# Redesigning a helical minibinder against a PrcB-family protein: a mutation-by-mutation walkthrough

The difficulty with this site is its mixed chemistry. Within one small patch, the target presents an acidic side chain, an exposed aromatic ring, a cluster of arginines, and a loop that alternates between greasy and polar residues. A binder has to cover the nonpolar parts without burying charges that lack partners, and it has to meet exposed backbone as well as side chains. The binder here is a 90-residue helical minibinder, and the target is a protease complex subunit PrcB family protein from Sinomicrobium.

The structures and the rankings below are all computed predictions of interface quality; no experiment stands behind any of them.

Target sequence: MKKSLLLIGVILSFCACVGAKQDGKAQSSDAGKKSLDYKVLLEDSYGGTDTAENRVITNQEELEKVYGIINRTRRPGIEVPQVDFAENMVVAVFMGQRSSGGNRVEIEKIEETTDAIQVYVRKVQPGEGDMTSMAITNPFIFAELPRSDKEVVFK

Starting binder sequence: MKEEYIRKARIFFYKLKYFPEELTQNEKIDLFGWILTLLYKYIKEGDEEAIELFREVRNFLEKEYKNSEERLVYLSVKNGVEELKKIIGE

Here is the predicted structure of the unmutated complex.
Amino acid sequence: MKKSLLLIGVILSFCACVGAKQDGKAQSSDAGKKSLDYKVLLEDSYGGTDTAENRVITNQEELEKVYGIINRTRRPGIEVPQVDFAENMVVAVFMGQRSSGGNRVEIEKIEETTDAIQVYVRKVQPGEGDMTSMAITNPFIFAELPRSDKEVVFK
Amino acid sequence: MKEEYIRKARIFFYKLKYFPEELTQNEKIDLFGWILTLLYKYIKEGDEEAIELFREVRNFLEKEYKNSEERLVYLSVKNGVEELKKIIGE
């Protein structure tokens, strides 16, 4: 039976996926902005790059390389999803190495403007006085969104 | 407060020792990292129970993970282990 694993899985629940959906914006943003739907493929605190960076991934070979990074010391490795890159692309946001738990990177929203795809990134860090796990972390998030030839800008 | 923290650290360690197959690699890292956090203050204060538990955890971590296919577990918490080792003069 699947006992304590399911209970521990609750902490991984990550209501993080809940934040993927954009609701109406309160900002009277200009009419040139369009909110894009996106799907979080993976979000994790471990296995990312040591230096903060962002990537735009437009083919399966590149996606496999990115999963190779996070799977380098992972057993078993996380299976690489198949993405229809004719219709979609993937963005990867790596927060870089952190000295403790409690760090996470999220995508707040993705908007399309005339000139760009704007990916709004939220970096969550532990508050002053919070107890955190004494583990090195390398948080990251991968998200799939509609394919575009526009410049991708991370904010 | 101390006894609750040490008890929780022992529960986490028990899961790591006896139910590793029910834990993902990330969950193992989290549990080890939290054990170090829970024991940290009491190790600094010289508490013998916390220090002995830390030694048991360190030895287990090194034996099971340092040279394993899941060595990311060891690598992710080794700096915390080294910090606590310095505090106790080891």
């Amino acid at each position: 039976m699947k006992k304590s694993l399911l209970l521990i899985g609750v902490i991984l629940s990550f209501c993080a996926c809940v934040g993927a959906k954009q609701d109406g914006k309160a900002q009277s943003s200009d009419a040139g902005k369009k909110s894009l739907d996106y799907k979080v493929l993976l979000e994790d605190s471990y296995g990312g790059t040591d230096t903060a960076e962002n990537r735009v991934i437009t083919n399966q070979e590149e996606l496999e390389k990115v999963y190779g990074i996070i799977n380098r010391t992972r057993r078993p490795g996380i299976e690489v999803p198949q993405v229809d890159f004719a219709e979609n692309m993937v963005v990867a946001v790596f927060m870089g190495q952190r000295s403790s738990g409690g760090n996470r990177v999220e995508i707040e929203k993705i908007e399309e403007t005339t000139d760009a795809i704007q990916v709004y990134v939220r970096k969550v860090q532990p508050g002053e006085g919070d107890m955190t796990s004494m583990a090195i972390t390398n948080p990251f998030i991968f998200a799939e969104l509609p394919r575009s030839d526009k410049e991708v800008v991370f904010k | 407060m101390k006894e609750e923290y040490i008890r929780k650290a022992r529960i986490f360690f028990y899961k790591l020792k006896y139910f590793p197959e029910e834990l993902t690699q990330n969950e193992k890292i989290d549990l080890f990292g939290w054990i170090l956090t829970l024991l940290y203050k009491y190790i600094k204060e010289g508490d013998e129970e916390a220090i002995e538990l830390f030694r048991e955890v360190r030895n287990f971590l090194e034996k099971e993970y340092k040279n394993s296919e899941e060595r990311l577990v060891y690598l992710s918490v080794k700096n915390g282990v080294e910090e606590l080792k310095k505090i106790i003069g080891e």

On the target, the site combines D44, Y46 and G47 with the arginine-rich stretch R72 to P76 and the loop M131 to I136. In the starting model, binder helix 2 did most of the work. N26 hydrogen-bonded to the target's D44, I29 and D30 sat against Y46, and W34, L36, T37 and Y40 covered the methionine-containing loop. Helix 4 added L72 against T73, and V77 against A135. Helix 1 contributed Y5, which touched M131.

## N26L with L38V

The first variant combined N26L and L38V, both in binder helix 2, and it ranked far worse than the starting design. N26 had hydrogen-bonded to the target's D44 and rested against Y46, while L38 had only grazed M131. With both mutations in place, the model no longer settled on a trustworthy placement, so there are no new contacts to interpret. One plausible reason is that leucine cannot hydrogen-bond to D44 through its side chain, though the pairing leaves L38V's share unknown. The starting design remained the running best.

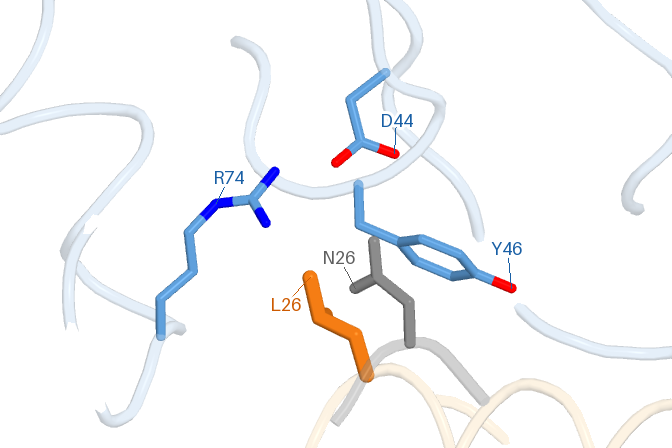
Close-up of N26L near the target's D44, Y46 and R74, with the old side chain in gray, the new one in orange and target residues in blue. These views use one predicted model apiece and draw its polar contacts as dashes; the text counts only contacts that most of the models share.

## Y5I

The Y5I mutation, in binder helix 1, left predicted binding essentially unchanged. Y5 had packed against the target's M131, and I5 made no lasting contact with the target at all. Losing that contact without a penalty suggests that it contributed little to the predicted interface. The starting design was kept.

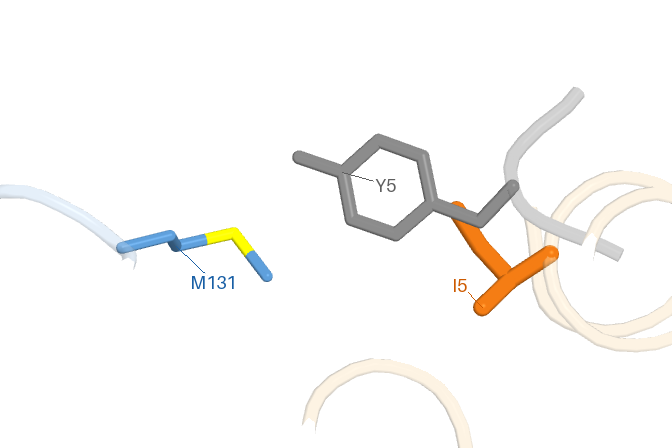
Close-up of Y5I, with the target's M131 drawn.

## Y5R

At the same helix 1 position, Y5R also came out level with the running best in silico. Unlike isoleucine, R5 still lay against the target's M131, perhaps through the nonpolar part of its long side chain. An aromatic, an aliphatic and a charged residue had now all scored about alike here, so position 5 looked tolerant. The starting design stayed in place.

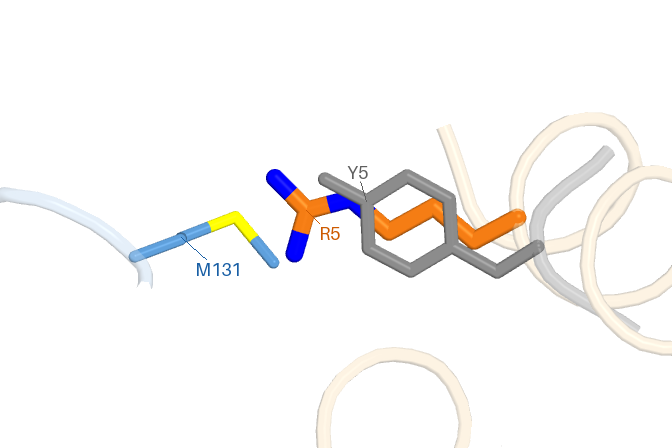
Close-up of Y5R, with the target's M131 drawn.

## N26S with E83K

This variant paired N26S in helix 2 with E83K in helix 4, and it outperformed the starting design in silico. S26 kept the hydrogen bond to the target's D44 and the contact with Y46, and added a hydrogen bond to R74. At position 83, both glutamate and lysine made only marginal contact with M134. The binder also shifted in its pose, and Y40 lost its contact with M134.

Serine is small and polar, which may let it serve both charged neighbors, but the two mutations were not separated. The N26S, E83K design became the running best.

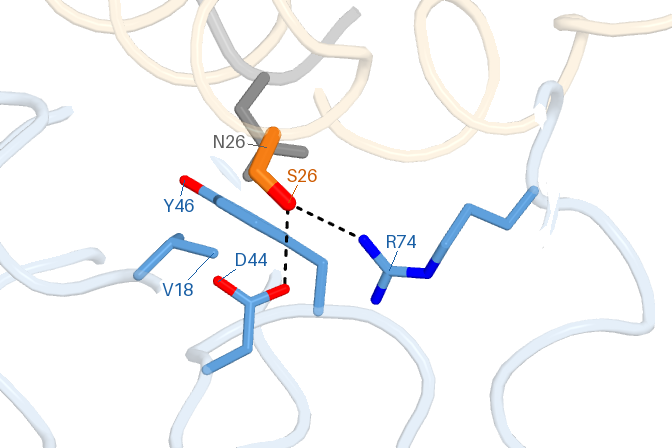
Close-up of N26S, with the target's V18, D44, Y46 and R74 drawn.

## V77R

V77R, in binder helix 4, ranked far worse than the running best. V77 had packed against the target's A135, a small nonpolar residue. With arginine there, the prediction gave no reliable pose. The likely problem is a long, charged side chain in a spot that had held a compact, nonpolar one. The running best was unchanged.

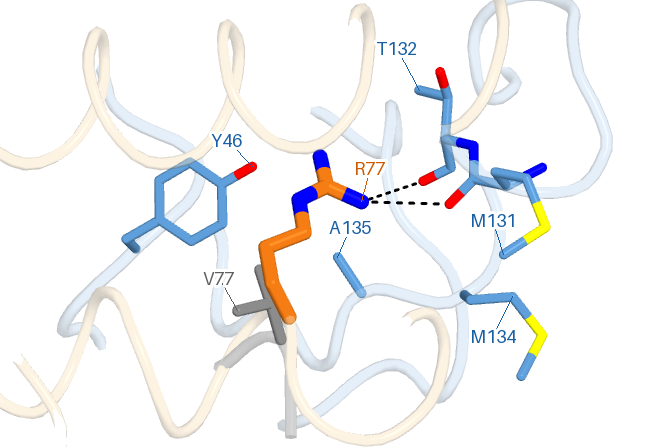
Close-up of V77R, with the target's Y46, M131, T132, M134 and A135 drawn.

## I29F with K83W

Here I29F in helix 2 was combined with K83W in helix 4, and predicted affinity fell sharply. F29 still packed against the target's Y46 and also reached T73, while W83 lost even the slight contact that K83 had with M134. The pose moved again. Y40 regained M134, but S26 lost its hydrogen bond to D44, and Q25 lost its hydrogen bonds to the backbone of T73 and R75.

So the larger ring gained a contact while polar contacts nearby disappeared. Phenylalanine's extra bulk may have driven the shift, although K83W could have contributed. The N26S, E83K design carried on.

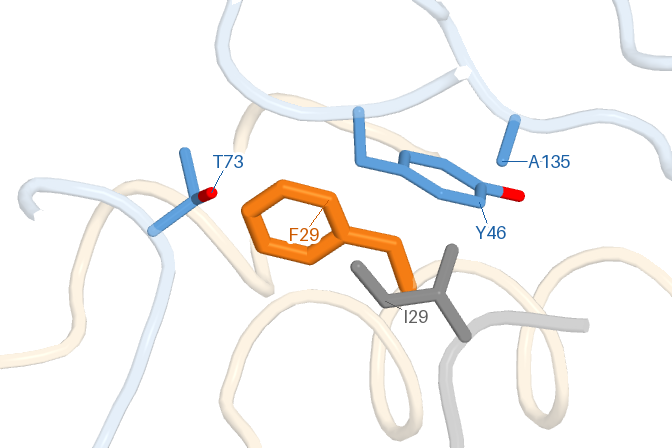
Close-up of I29F, with the target's Y46, T73 and A135 drawn.

## E70W with V77I

E70W, in the loop before helix 4, was tested together with V77I in that helix, and the pair ranked about the same as the running best. E70 had only brushed the target's R75, whereas W70 packed against it. I77 held the same contact with A135 that V77 had made. Isoleucine is nonpolar like valine, which may be why it was accommodated where arginine was not. A small gain from one mutation could still be hiding a small loss from the other. Neither was carried forward.

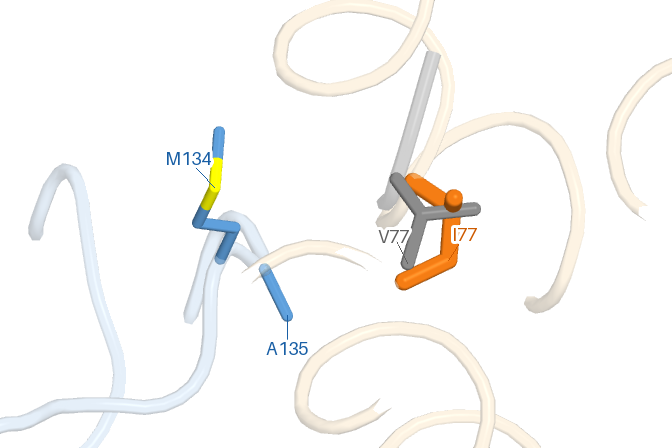
Close-up of V77I, with the target's M134 and A135 drawn.

## G33R with L36W

Both mutations in this variant, G33R and L36W, fell in helix 2, and the predicted effect was strongly negative. G33 had formed a backbone-to-backbone hydrogen bond with the target's M134, and L36 had packed against the same residue. The variant gave no dependable pose. Two much larger side chains facing one loop probably crowded it, but the result cannot say which did more harm. The running best stood.

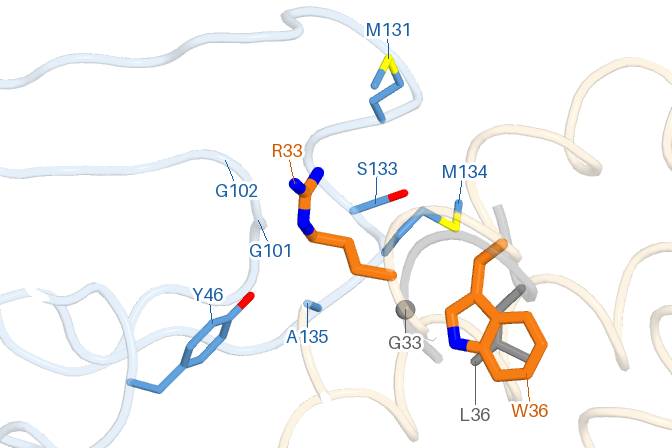
Close-up of G33R and L36W, with the target's Y46, G101, G102, M131, S133, M134 and A135 drawn.

## F12T with L36G

F12T in helix 1 and L36G in helix 2 were made together, and the variant ranked worse than the running best, though not drastically so. Position 12 had no lasting target contact before or after. At position 36, the packing of leucine against the target's M134 shrank to a marginal touch with glycine, while D30 gained a backbone hydrogen bond to S133.

The lost nonpolar contact is a reasonable suspect, since glycine has no side chain to offer M134. F12T may also have played a part. The N26S, E83K design was retained.

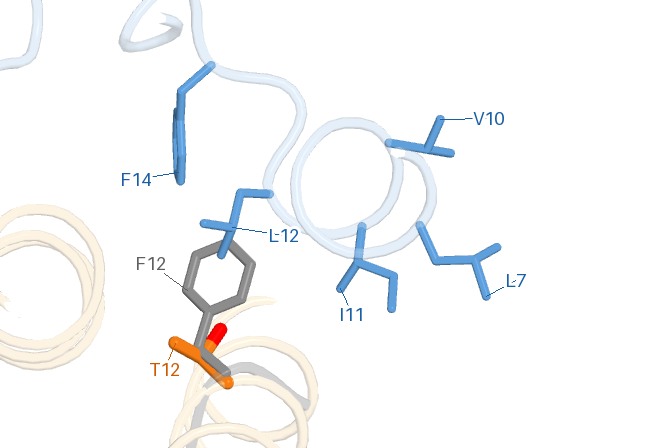
Close-up of F12T, with the target's L7, V10, I11, L12 and F14 drawn.

## L36A with L72I

L36A in helix 2 and L72I in helix 4 came next, and together they improved predicted binding over the running best. A36 still packed against the target's M134. I72 reached Y46 and R74 as well as T73, and formed a backbone-to-backbone hydrogen bond with T73.

The pose shifted too. Y40 regained M134, and E69 and R71 gained backbone-to-backbone hydrogen bonds with R75 and T73. In exchange, W34 lost its backbone hydrogen bond to S133, Q25 lost its bond to the backbone of T73, and V77 lost A135. The broader helix 4 contact probably helped, but the credit cannot be divided between the two mutations. Both joined the running best.

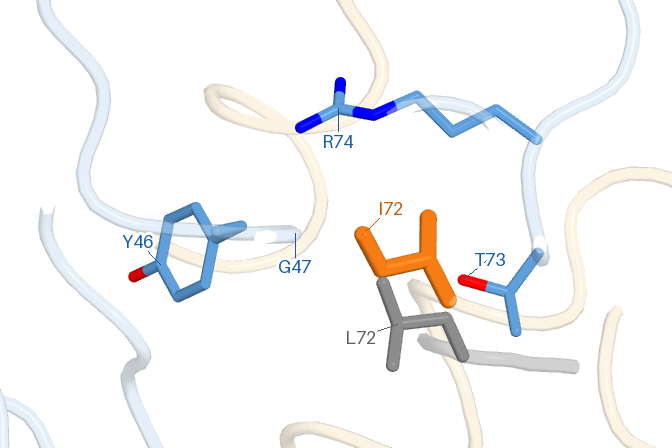
Close-up of L72I, with the target's Y46, G47, T73 and R74 drawn.

## I72V

I72V, a single mutation in helix 4, ranked worse than the new running best. V72 kept only its packing against the target's T73, losing Y46, R74 and the backbone hydrogen bond to T73. E69 and R71 lost their backbone hydrogen bonds to R75 and T73. New hydrogen bonds from Q25, S26 and D30 did not make up the difference.

Valine is shorter than isoleucine, which probably explains the reduced reach. Because nothing else changed, this variant isolates a predicted preference for isoleucine over valine at position 72. I72 stayed.

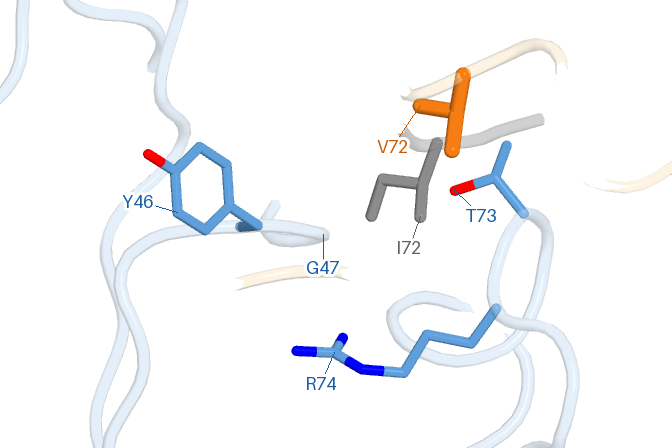
Close-up of I72V, with the target's Y46, G47, T73 and R74 drawn.

## S26D with G33Y

This helix 2 pair, S26D and G33Y, ranked far worse than the running best. S26 had hydrogen-bonded to the target's D44 and packed against Y46, and G33 had held its backbone-to-backbone hydrogen bond with M134. The variant had no credible pose. Aspartate would bring a negative charge toward the acidic D44, and tyrosine would add bulk where glycine has none, so either could be to blame. The running best did not change.

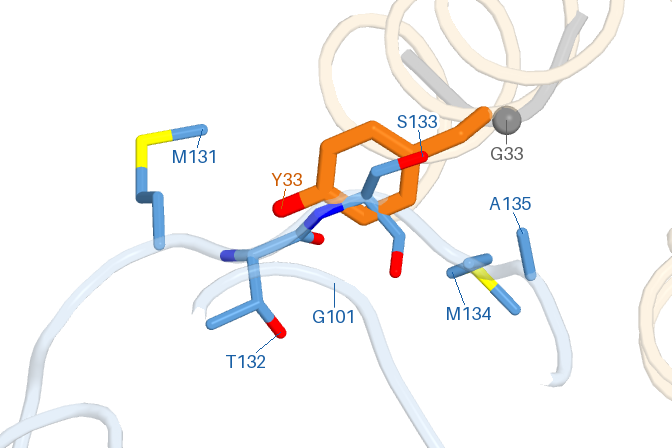
Close-up of G33Y, with the variant laid onto the earlier design's pose and the target's G101, M131, T132, S133, M134 and A135 drawn.

## I29V

I29V, alone in helix 2, raised predicted affinity above the running best. V29 kept the contact with the target's Y46, and nearby S26 gained a hydrogen bond to R74. Valine is slightly smaller than isoleucine but just as nonpolar, which may have eased the fit against the ring while leaving room for the polar contact beside it. The mutation was carried forward.

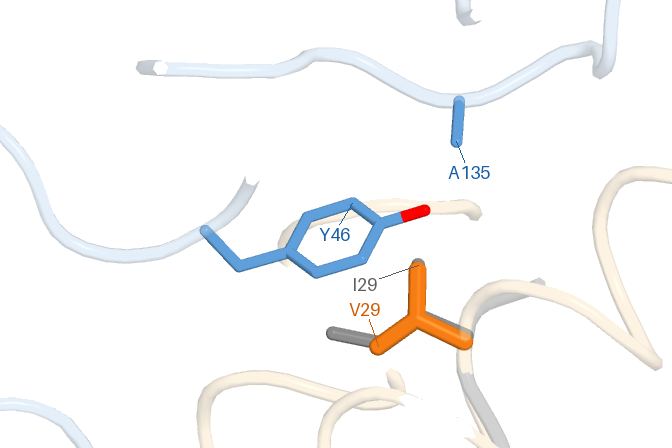
Close-up of I29V, with the target's Y46 and A135 drawn.

## K83F

K83F, in helix 4, made no real difference to the predicted ranking. K83 had only grazed the target's M134, and F83 made no steady contact. A position this peripheral would be expected to have little influence. The running best kept its lysine.

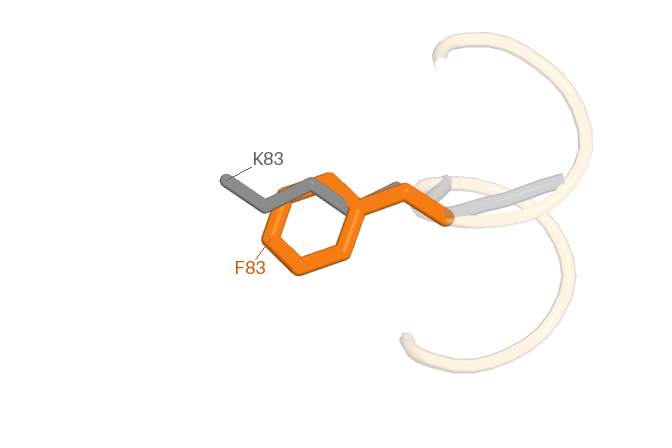
Close-up of K83F, with the old binder laid onto the new pose and no target residue close enough to be drawn.

## S26G with T37M

S26G and T37M, both in helix 2, underperformed the running best in silico. S26 had hydrogen-bonded to the target's D44 and R74 and packed against Y46, while G26 barely met Y46. T37 had hydrogen-bonded to the backbone of T132 and M134. M37 instead packed against M131, T132 and M134.

More nonpolar contact did not offset the lost hydrogen bonds, which neither new side chain can form in the same way. The two losses came together, so their separate costs are unknown.

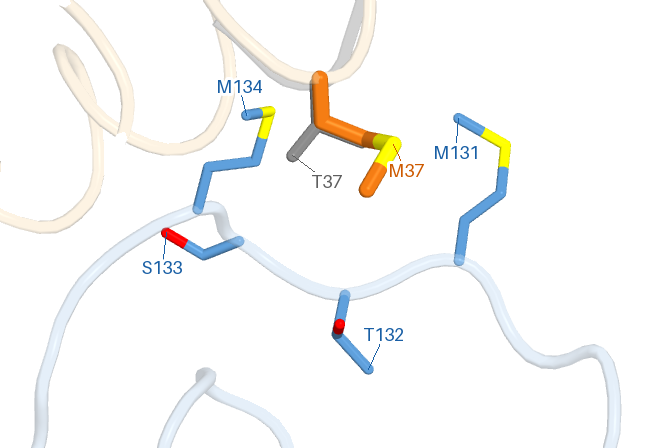
Close-up of T37M, with the target's M131, T132, S133 and M134 drawn.

## The final design

The overall best was therefore the I29V design, which carried N26S, I29V, L36A, L72I and E83K relative to the start. It ranked far better than the starting design, with a confidently predicted interface.

Final binder sequence: MKEEYIRKARIFFYKLKYFPEELTQSEKVDLFGWIATLLYKYIKEGDEEAIELFREVRNFLEKEYKNSEERIVYLSVKNGVEKLKKIIGE

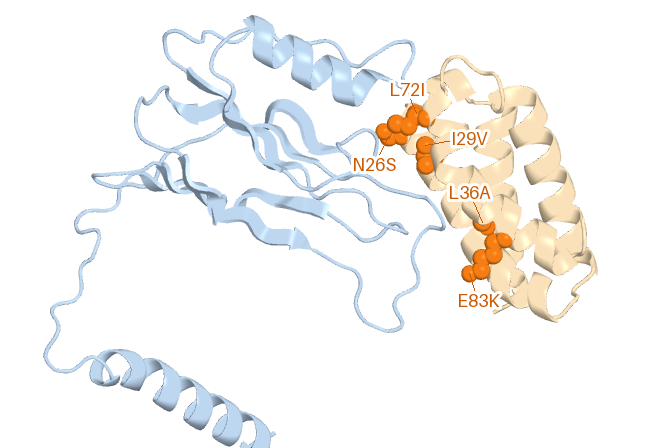
The whole final complex, with the target in pale blue, the binder in pale orange, and the side chains that differ from the start shown as orange spheres.

## What this target wants from a binder

The predictions favor a helix 2 that is polar at one end and compact along its face. Position 26 calls for a small hydrogen-bonding side chain facing the target's D44 and R74. Serine appeared in the improved designs, while leucine, aspartate and glycine all appeared in poorer ones, though always alongside another mutation.

Position 29 favors a modest aliphatic residue against Y46. Valine beat isoleucine on its own, and phenylalanine did badly in a pair. Glycine looks best kept at 33, next to M134, since both large replacements coincided with a lost pose. At 36, alanine seems to suit M134, with tryptophan too large and glycine perhaps too small, but each of those was also tested in company. Threonine at 37 is worth keeping for its hydrogen bonds to the loop backbone.

On helix 4, position 72 favors isoleucine over valine, for its reach across Y46, T73 and R74. Position 77 should stay nonpolar, and arginine there is the clearest single change to avoid. Positions 5 and 83 tolerated very different side chains when changed alone, so they are better places to tune other properties than to look for predicted affinity.